# Minibinder design against an Aeoliella chemotaxis methylesterase

The target is the chemotaxis response regulator protein-glutamate methylesterase from Aeoliella, possibly just one domain of it.

Target sequence: MPSDHVLIVDQSSESREVLTALLARTGALTIEASRACDALSLAEQHRPQLIVLDTDSDSTSNREATRALTAAARRNNTPIVLLGKIAGQEVPQNPSDLLPKPYHYRHLIRRIEDVLEQRRAA

Starting binder: MFKFTARELFRLLRKYLPNDPDTIETLDFIASKFSGASDETLYKLFVVIGKNHLGDEKFDEFMKAN

Predicted complex (target, then binder):
């Protein structure tokens, strides 16, 4: 059966494992990247229905790659959920695309399910 | 460094998190899913979950208290 694919971009392998396990409960498959620059290639290759990007990465190169990934997602009409701080450099096109820390996993998963449901209904 | 079982780690997190059914169910699922993981992996998971739910500052304060 075709499943929704969610690209998870997060430097922490443990964080990705938790998200993968939680998303598997919803029937979604995950594609993982540790860095935003790697995620751009994966997004083009796999065409995920949603990108989840953790912006708490502490590298300056991650900030530049994050902008590139966000811009590419916008061009491809791929929704992106940003986790973490609102950076003054990138304002989300849709305020619901940002989930600031601290957050509860139930709110993150509900946000992801809502986005995926909207795409399926479109 | 502290050495905790998965149950002890998630009990500590529940002390500092909202006591609502969805949060409890989610934490219980994660504890069950990773119950066979190494102590090192469980500790790393505890840190990730704690920081996401408390924020870095409050999590660091929690760790100092324990």
């Amino acid at each position: 059966m075709p499943s929704d694919h969610v690209l998870i971009v997060d430097q922490s392998s443990e964080s990705r494992e938790v998200l993968t396990a939680l998303l598997a409960r919803t029937g979604a498959l995950t594609i993982e990247a540790s860095r935003a620059c790697d995620a751009l290639s994966l997004a083009e290759q796999h065409r995920p229905q949603l990108i989840v990007l953790d912006t708490d990465s502490d590298s300056t190169s991650n900030r530049e790659a994050t902008r590139a990934l966000t811009a590419a997602a916008r061009r491809n009409n791929t929704p992106i959920v940003l986790l973490g701080k609102i950076a003054g450099q990138e304002v989300p096109q849709n305020p619901s695309d940002l989930l600031p820390k601290p957050y509860h996993y139930r709110h993150l998963i509900r946000r992801i399910e809502d986005v995926l449901e909207q795409r399926r209904a479109a | 460094m502290f050495k905790f079982t998965a149950r002890e780690l998630f009990r500590l997190l529940r002390k500092y998190l909202p006591n609502d059914p969805d949060t409890i169910e989610t934490l219980d699922f994660i504890a069950s899913k990773f119950s066979g993981a190494s102590d090192e992996t469980l500790y790393k998971l505890f840190v990730v979950i704690g920081k996401n739910h408390l924020g870095d500052e409050k999590f660091d304060e929690f760790m100092k208290a324990n």

All structures and binding effects here come from computation, not experiment.

## Along binder helices 2 and 3

The first candidate swaps the binder's lysine 44 to glutamine and leucine 54 to lysine, which is predicted to be damaging. Both sit in helix 3, where Lys44 rests against target Glu14 and Leu54 grazes target Pro102. Losing positive charge beside a glutamate may hurt, but the new complex is too uncertain to interpret. The starting design remains the incumbent, the best so far, and only improvements are carried forward.

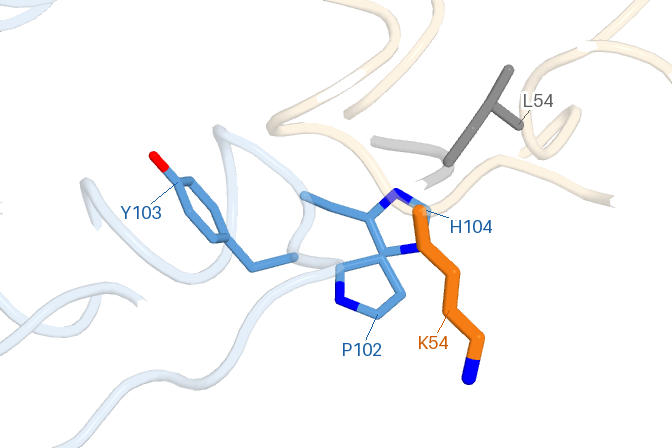
Leucine 54 (gray) to lysine (orange), overlaid on the incumbent's pose, with target Pro102, Tyr103 and His104 (blue). Here and below, any dashes link polar atoms that lie close in one sampled model; the description keeps to bonds found in a majority of the models.

Glutamate 25 to tyrosine with asparagine 52 to aspartate is predicted to be severely damaging, and no reliable pose emerges. The swaps remove helix 2's salt bridge to target Arg25 and an amide hydrogen-bonded to target Lys101, Tyr103 and Tyr105. Aspartate cannot donate hydrogen bonds as asparagine does, but either swap could be responsible.

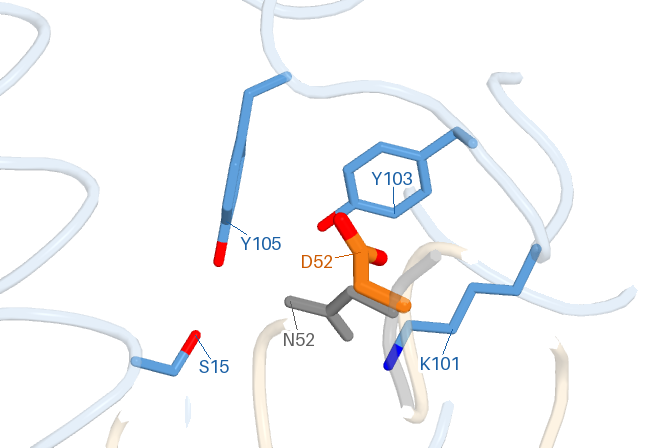
Asparagine 52 to aspartate, overlaid near target Ser15, Lys101, Tyr103 and Tyr105.

Histidine 53 to tryptophan is predicted to be tolerated, with no real gain. The larger ring still lies against target His104 and Tyr105, trading a hydrogen bond to the Tyr105 backbone for one to His104. Apparently either aromatic ring fits, and the incumbent keeps histidine.

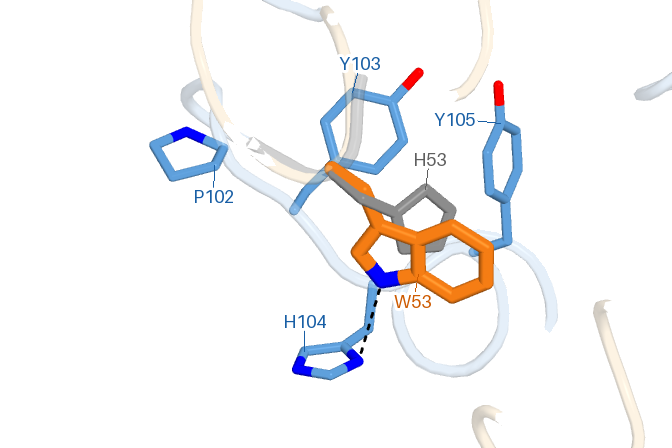
Histidine 53 to tryptophan, beside target residues Pro102 through Tyr105.

Swapping glutamate 25 to aspartate and phenylalanine 34 to lysine is predicted to be damaging. The shorter acid may struggle to reach target Arg25, and lysine removes a ring that lay against target Glu17. Without a dependable pose, both explanations are tentative.

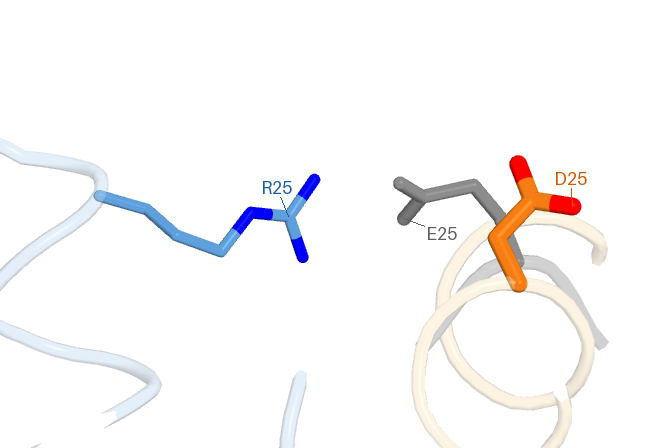
Glutamate 25 to aspartate, overlaid near target Arg25.

Leucine 54 to asparagine, on its own, is predicted to be damaging. Its placement on the target is uncertain, and leucine's faint contact with target Pro102 hardly explains the loss. Perhaps leucine supports the binder's own fold.

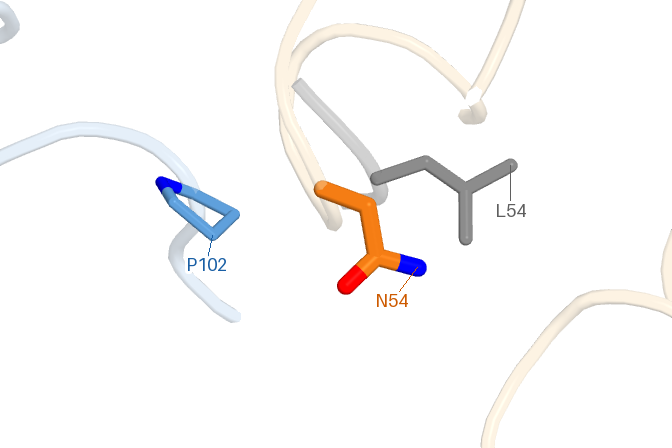
Leucine 54 to asparagine, overlaid near target Pro102.

For threonine 26 to serine with valine 48 to isoleucine, the prediction is severely damaging. Thr26 skims target Leu22 and Tyr105, while Val48 sits against target Ser15. Each swap changes just one carbon, suggesting a close fit somewhere, though no trustworthy pose shows where.

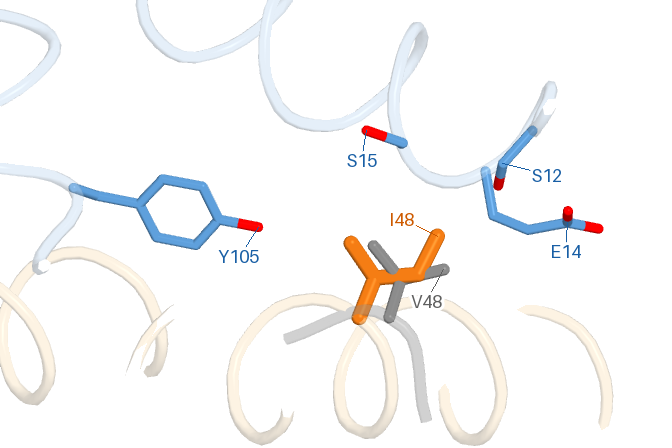
Valine 48 to isoleucine, overlaid near target Ser12, Glu14, Ser15 and Tyr105.

## The target's Glu14–Arg25 helix and neighboring loop

Isoleucine 24 to valine with leucine 45 to lysine is predicted to be highly advantageous. Neither residue at position 24 consistently touches the target. Leu45 meets only target Glu14, whereas Lys45 lies along Glu14, Glu17 and Val18 and forms a salt bridge with Glu17. Lysine's greasy stem and positive tip suit this acidic patch, making it the likelier contributor, although the swaps are not tested separately. This candidate becomes the incumbent.

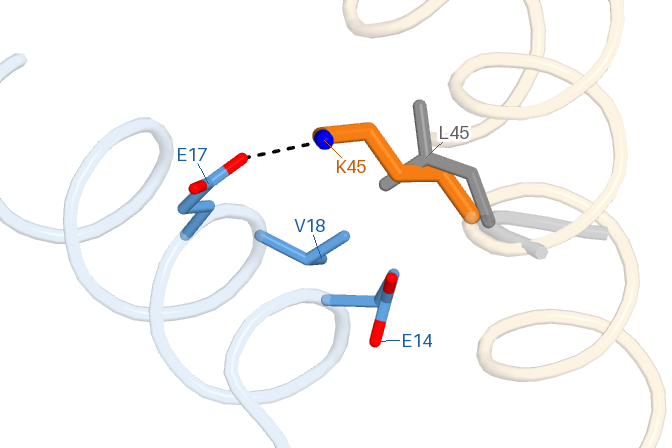
Leucine 45 to lysine, beside target Glu14, Glu17 and Val18.

Threonine 26 to isoleucine is predicted to be damaging. The side chain keeps contact with target Tyr105 but leaves Leu22 for Arg106, and binder Asp22 loses its hydrogen bonds to the target backbone at Tyr105 and Arg106. The extra bulk may nudge helix 2 out of place.

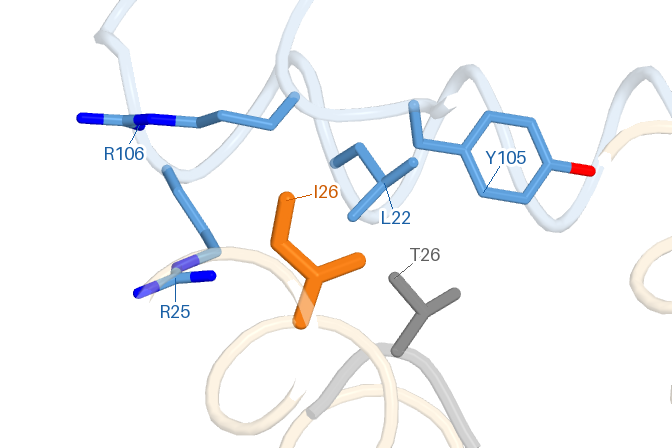
Threonine 26 to isoleucine, among target Leu22, Arg25, Tyr105 and Arg106.

An advantageous result is predicted for asparagine 52 to serine. Serine gives up some contact with target Tyr103 but retains the hydrogen bonds to its backbone and still touches Tyr105. Binder His53 regains its bond to the Tyr105 backbone, so a smaller residue may let helix 3 settle closer. Ser52 joins the incumbent.

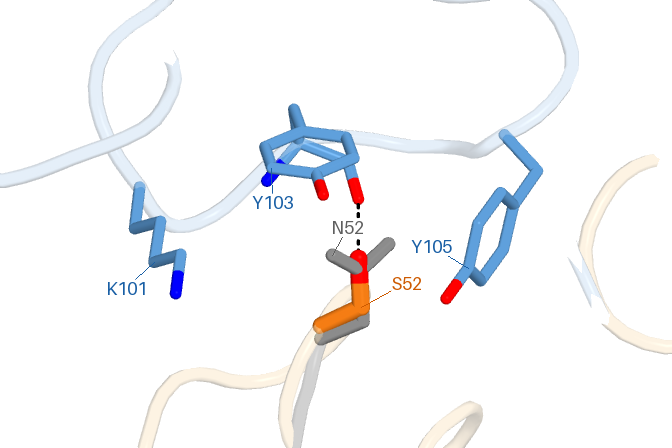
Asparagine 52 to serine, beside target Lys101, Tyr103 and Tyr105.

Glutamate 25 to serine with lysine 45 to glutamate is predicted to be severely damaging, leaving no credible pose. The swaps remove salt bridges to target Arg25, Glu14 and Glu17. Placing an acid beside those glutamates probably adds repulsion.

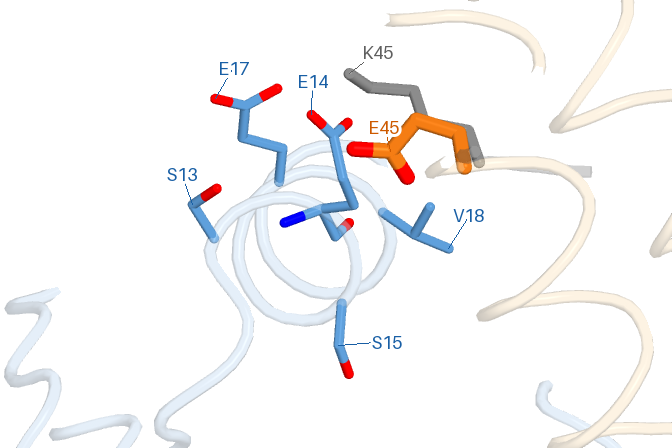
Lysine 45 to glutamate, overlaid near target Ser13, Glu14, Ser15, Glu17 and Val18.

Together, phenylalanine 10 to leucine and threonine 41 to serine are predicted to be advantageous. Position 10, in helix 1, has no lasting target contact before or after. Thr41 brushes target Glu14, and Ser41 brushes Glu17 too. Binder Ile49 gains packing against target Val18, but these small shifts do not clearly explain the improvement. The incumbent takes both swaps.

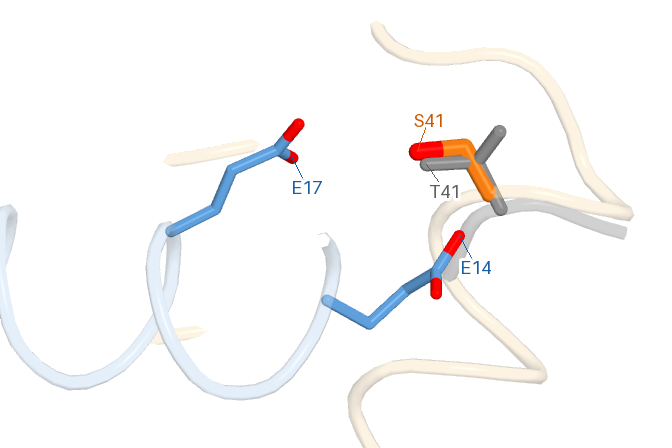
Threonine 41 to serine, near target Glu14 and Glu17.

The pairing of phenylalanine 29 to alanine and lysine 33 to arginine is predicted to be tolerated, but no better, so neither is kept. Phe29's packing on target Ala21, Leu22 and Arg25 mostly disappears, position 33 loosens from Ala21, and binder Glu25 loses its salt bridge. Binder Ile30 now reaches target Leu22, which may compensate.

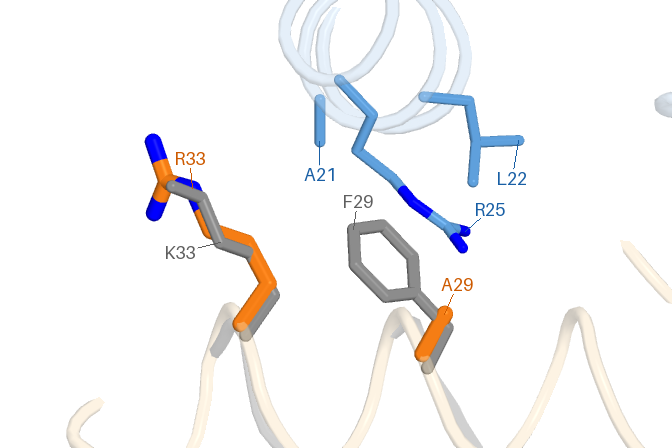
Phenylalanine 29 to alanine and lysine 33 to arginine, facing target Ala21, Leu22 and Arg25.

Serine 52 to threonine is predicted to be tolerated, essentially a tie. Threonine keeps the backbone-to-backbone bond with target Tyr103 and the packing on Tyr105, exchanging serine's additional bond to Tyr103 for packing against it. Either small hydroxyl residue seems suitable, and serine stays.

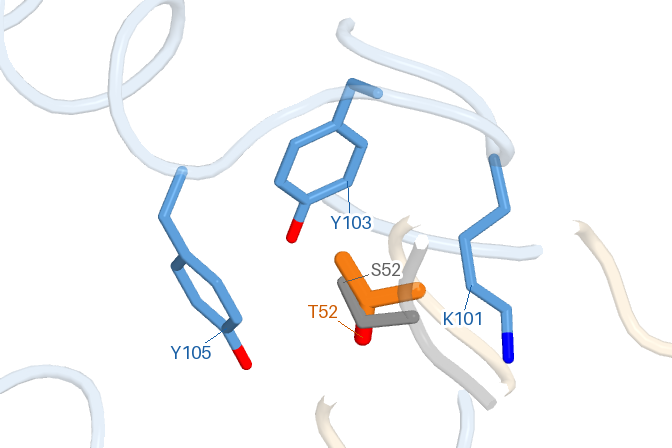
Serine 52 to threonine, beside target Lys101, Tyr103 and Tyr105.

## Helix 3 and its surroundings

Phenylalanine 34 to lysine with valine 48 to methionine is predicted to be severely damaging. Phe34 covers target Glu17 and Ala21, but lysine finds no stable partner, and binder Lys33 slips off Ala21. Met48 still meets target Ser15. Lost ring packing is a plausible cause, though methionine's length could also matter.

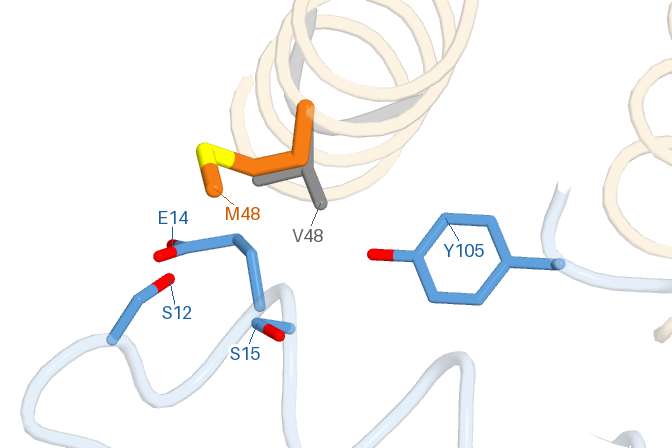
Valine 48 to methionine, near target Ser12, Glu14, Ser15 and Tyr105.

Predictions rate lysine 44 to histidine with glycine 55 to tryptophan as severely damaging. His44 still touches target Glu14, probably with less charge. Trp55, in the loop after helix 3, presses on target Pro102, which glycine only skims. Binder Ser52 and His53 each lose a hydrogen bond to the target backbone, suggesting that the bulky ring pries this end away.

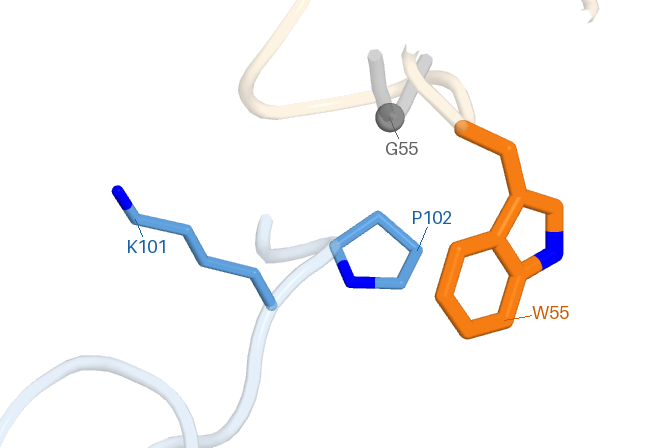
Glycine 55 to tryptophan, beside target Lys101 and Pro102.

Aspartate 22 to isoleucine with histidine 53 to arginine is also predicted to be severely damaging. Isoleucine still touches target Arg106 but loses aspartate's salt bridge to it and hydrogen bond to target His104. Arg53 bonds to His104 but abandons Tyr105, which both aromatic residues reach. Either loss could matter.

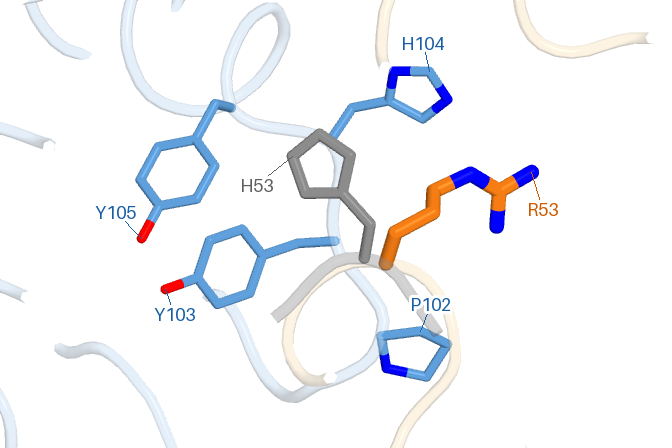
Histidine 53 to arginine, beside target residues Pro102 through Tyr105.

Changing lysine 44 to alanine and lysine 45 to glutamate is predicted to be severely damaging, and the complex cannot be modelled with certainty. The lysines face target Glu14, with Lys45 also bridging to Glu17. Turning this positive surface negative probably repels the acidic patch.

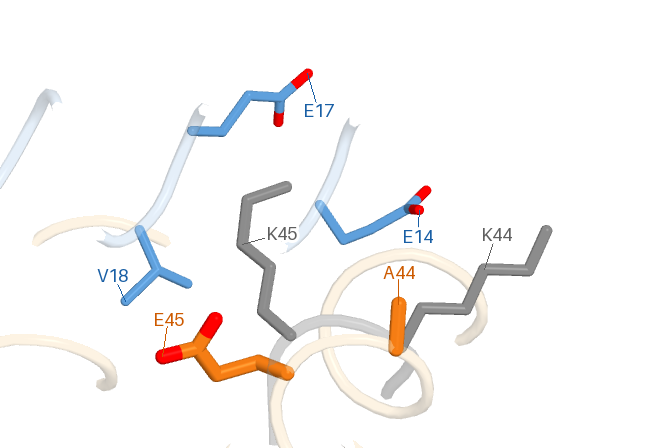
Lysine 44 to alanine and lysine 45 to glutamate, overlaid near target Glu14, Glu17 and Val18.

Leucine 54 to tyrosine with glycine 55 to phenylalanine is predicted to be damaging. Tyr54 grazes target Lys101 as well as Pro102, Phe55 goes beyond glycine's light touch to pack on Pro102, and binder Asp56 gains a salt bridge to Lys101. These added contacts leave the decline unexplained, though the rings might strain the end of the helix.

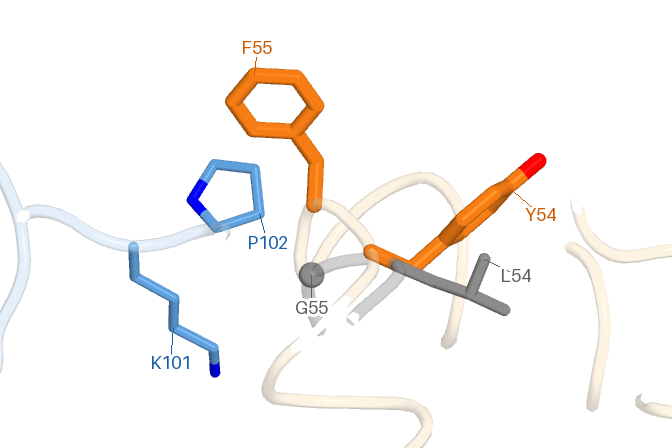
Leucine 54 to tyrosine and glycine 55 to phenylalanine, near target Lys101 and Pro102.

## What the predictions favor

The best design carries Leu10, Val24, Ser41, Lys45 and Ser52. It is predicted to be highly advantageous relative to the start, and its interface is modelled with confidence.

Final binder: MFKFTARELLRLLRKYLPNDPDTVETLDFIASKFSGASDESLYKKFVVIGKSHLGDEKFDEFMKAN

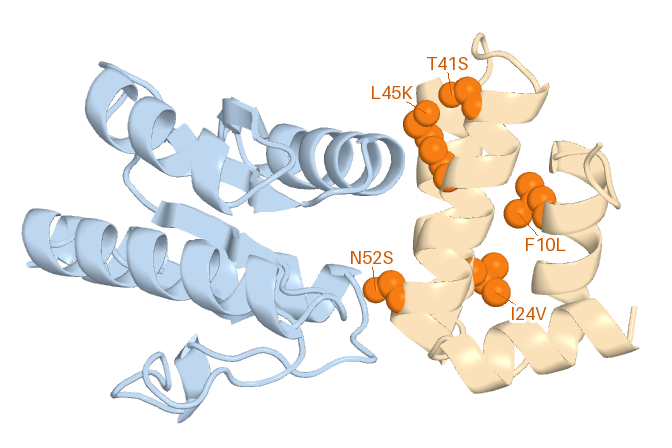
The final complex, with the target pale blue, the binder pale orange and changed side chains as orange spheres.

The predictions favor complementary charge: binder Lys44 and Lys45 against target Glu14 and Glu17, and binder Asp22 against target His104 and Arg106. They also favor serine or threonine at binder position 52, paired with the backbone of target Tyr103, and an aromatic ring at 53 against target His104 and Tyr105.

Binder Thr26, Ile30, Phe34, Val48 and Ile49 supply packing along the target helix from Ser15 to Leu22. Binder Phe29 and the Glu25 salt bridge appear less essential, since one candidate loses the ring and the bridge at no predicted cost, although every candidate replacing Glu25 itself fares worse.

The predictions argue against isoleucine at binder position 26 and against replacing Leu54. On evidence from paired swaps only, they also disfavor an acid at 45, lysine at 34, longer side chains at 48 and large rings in place of Gly55.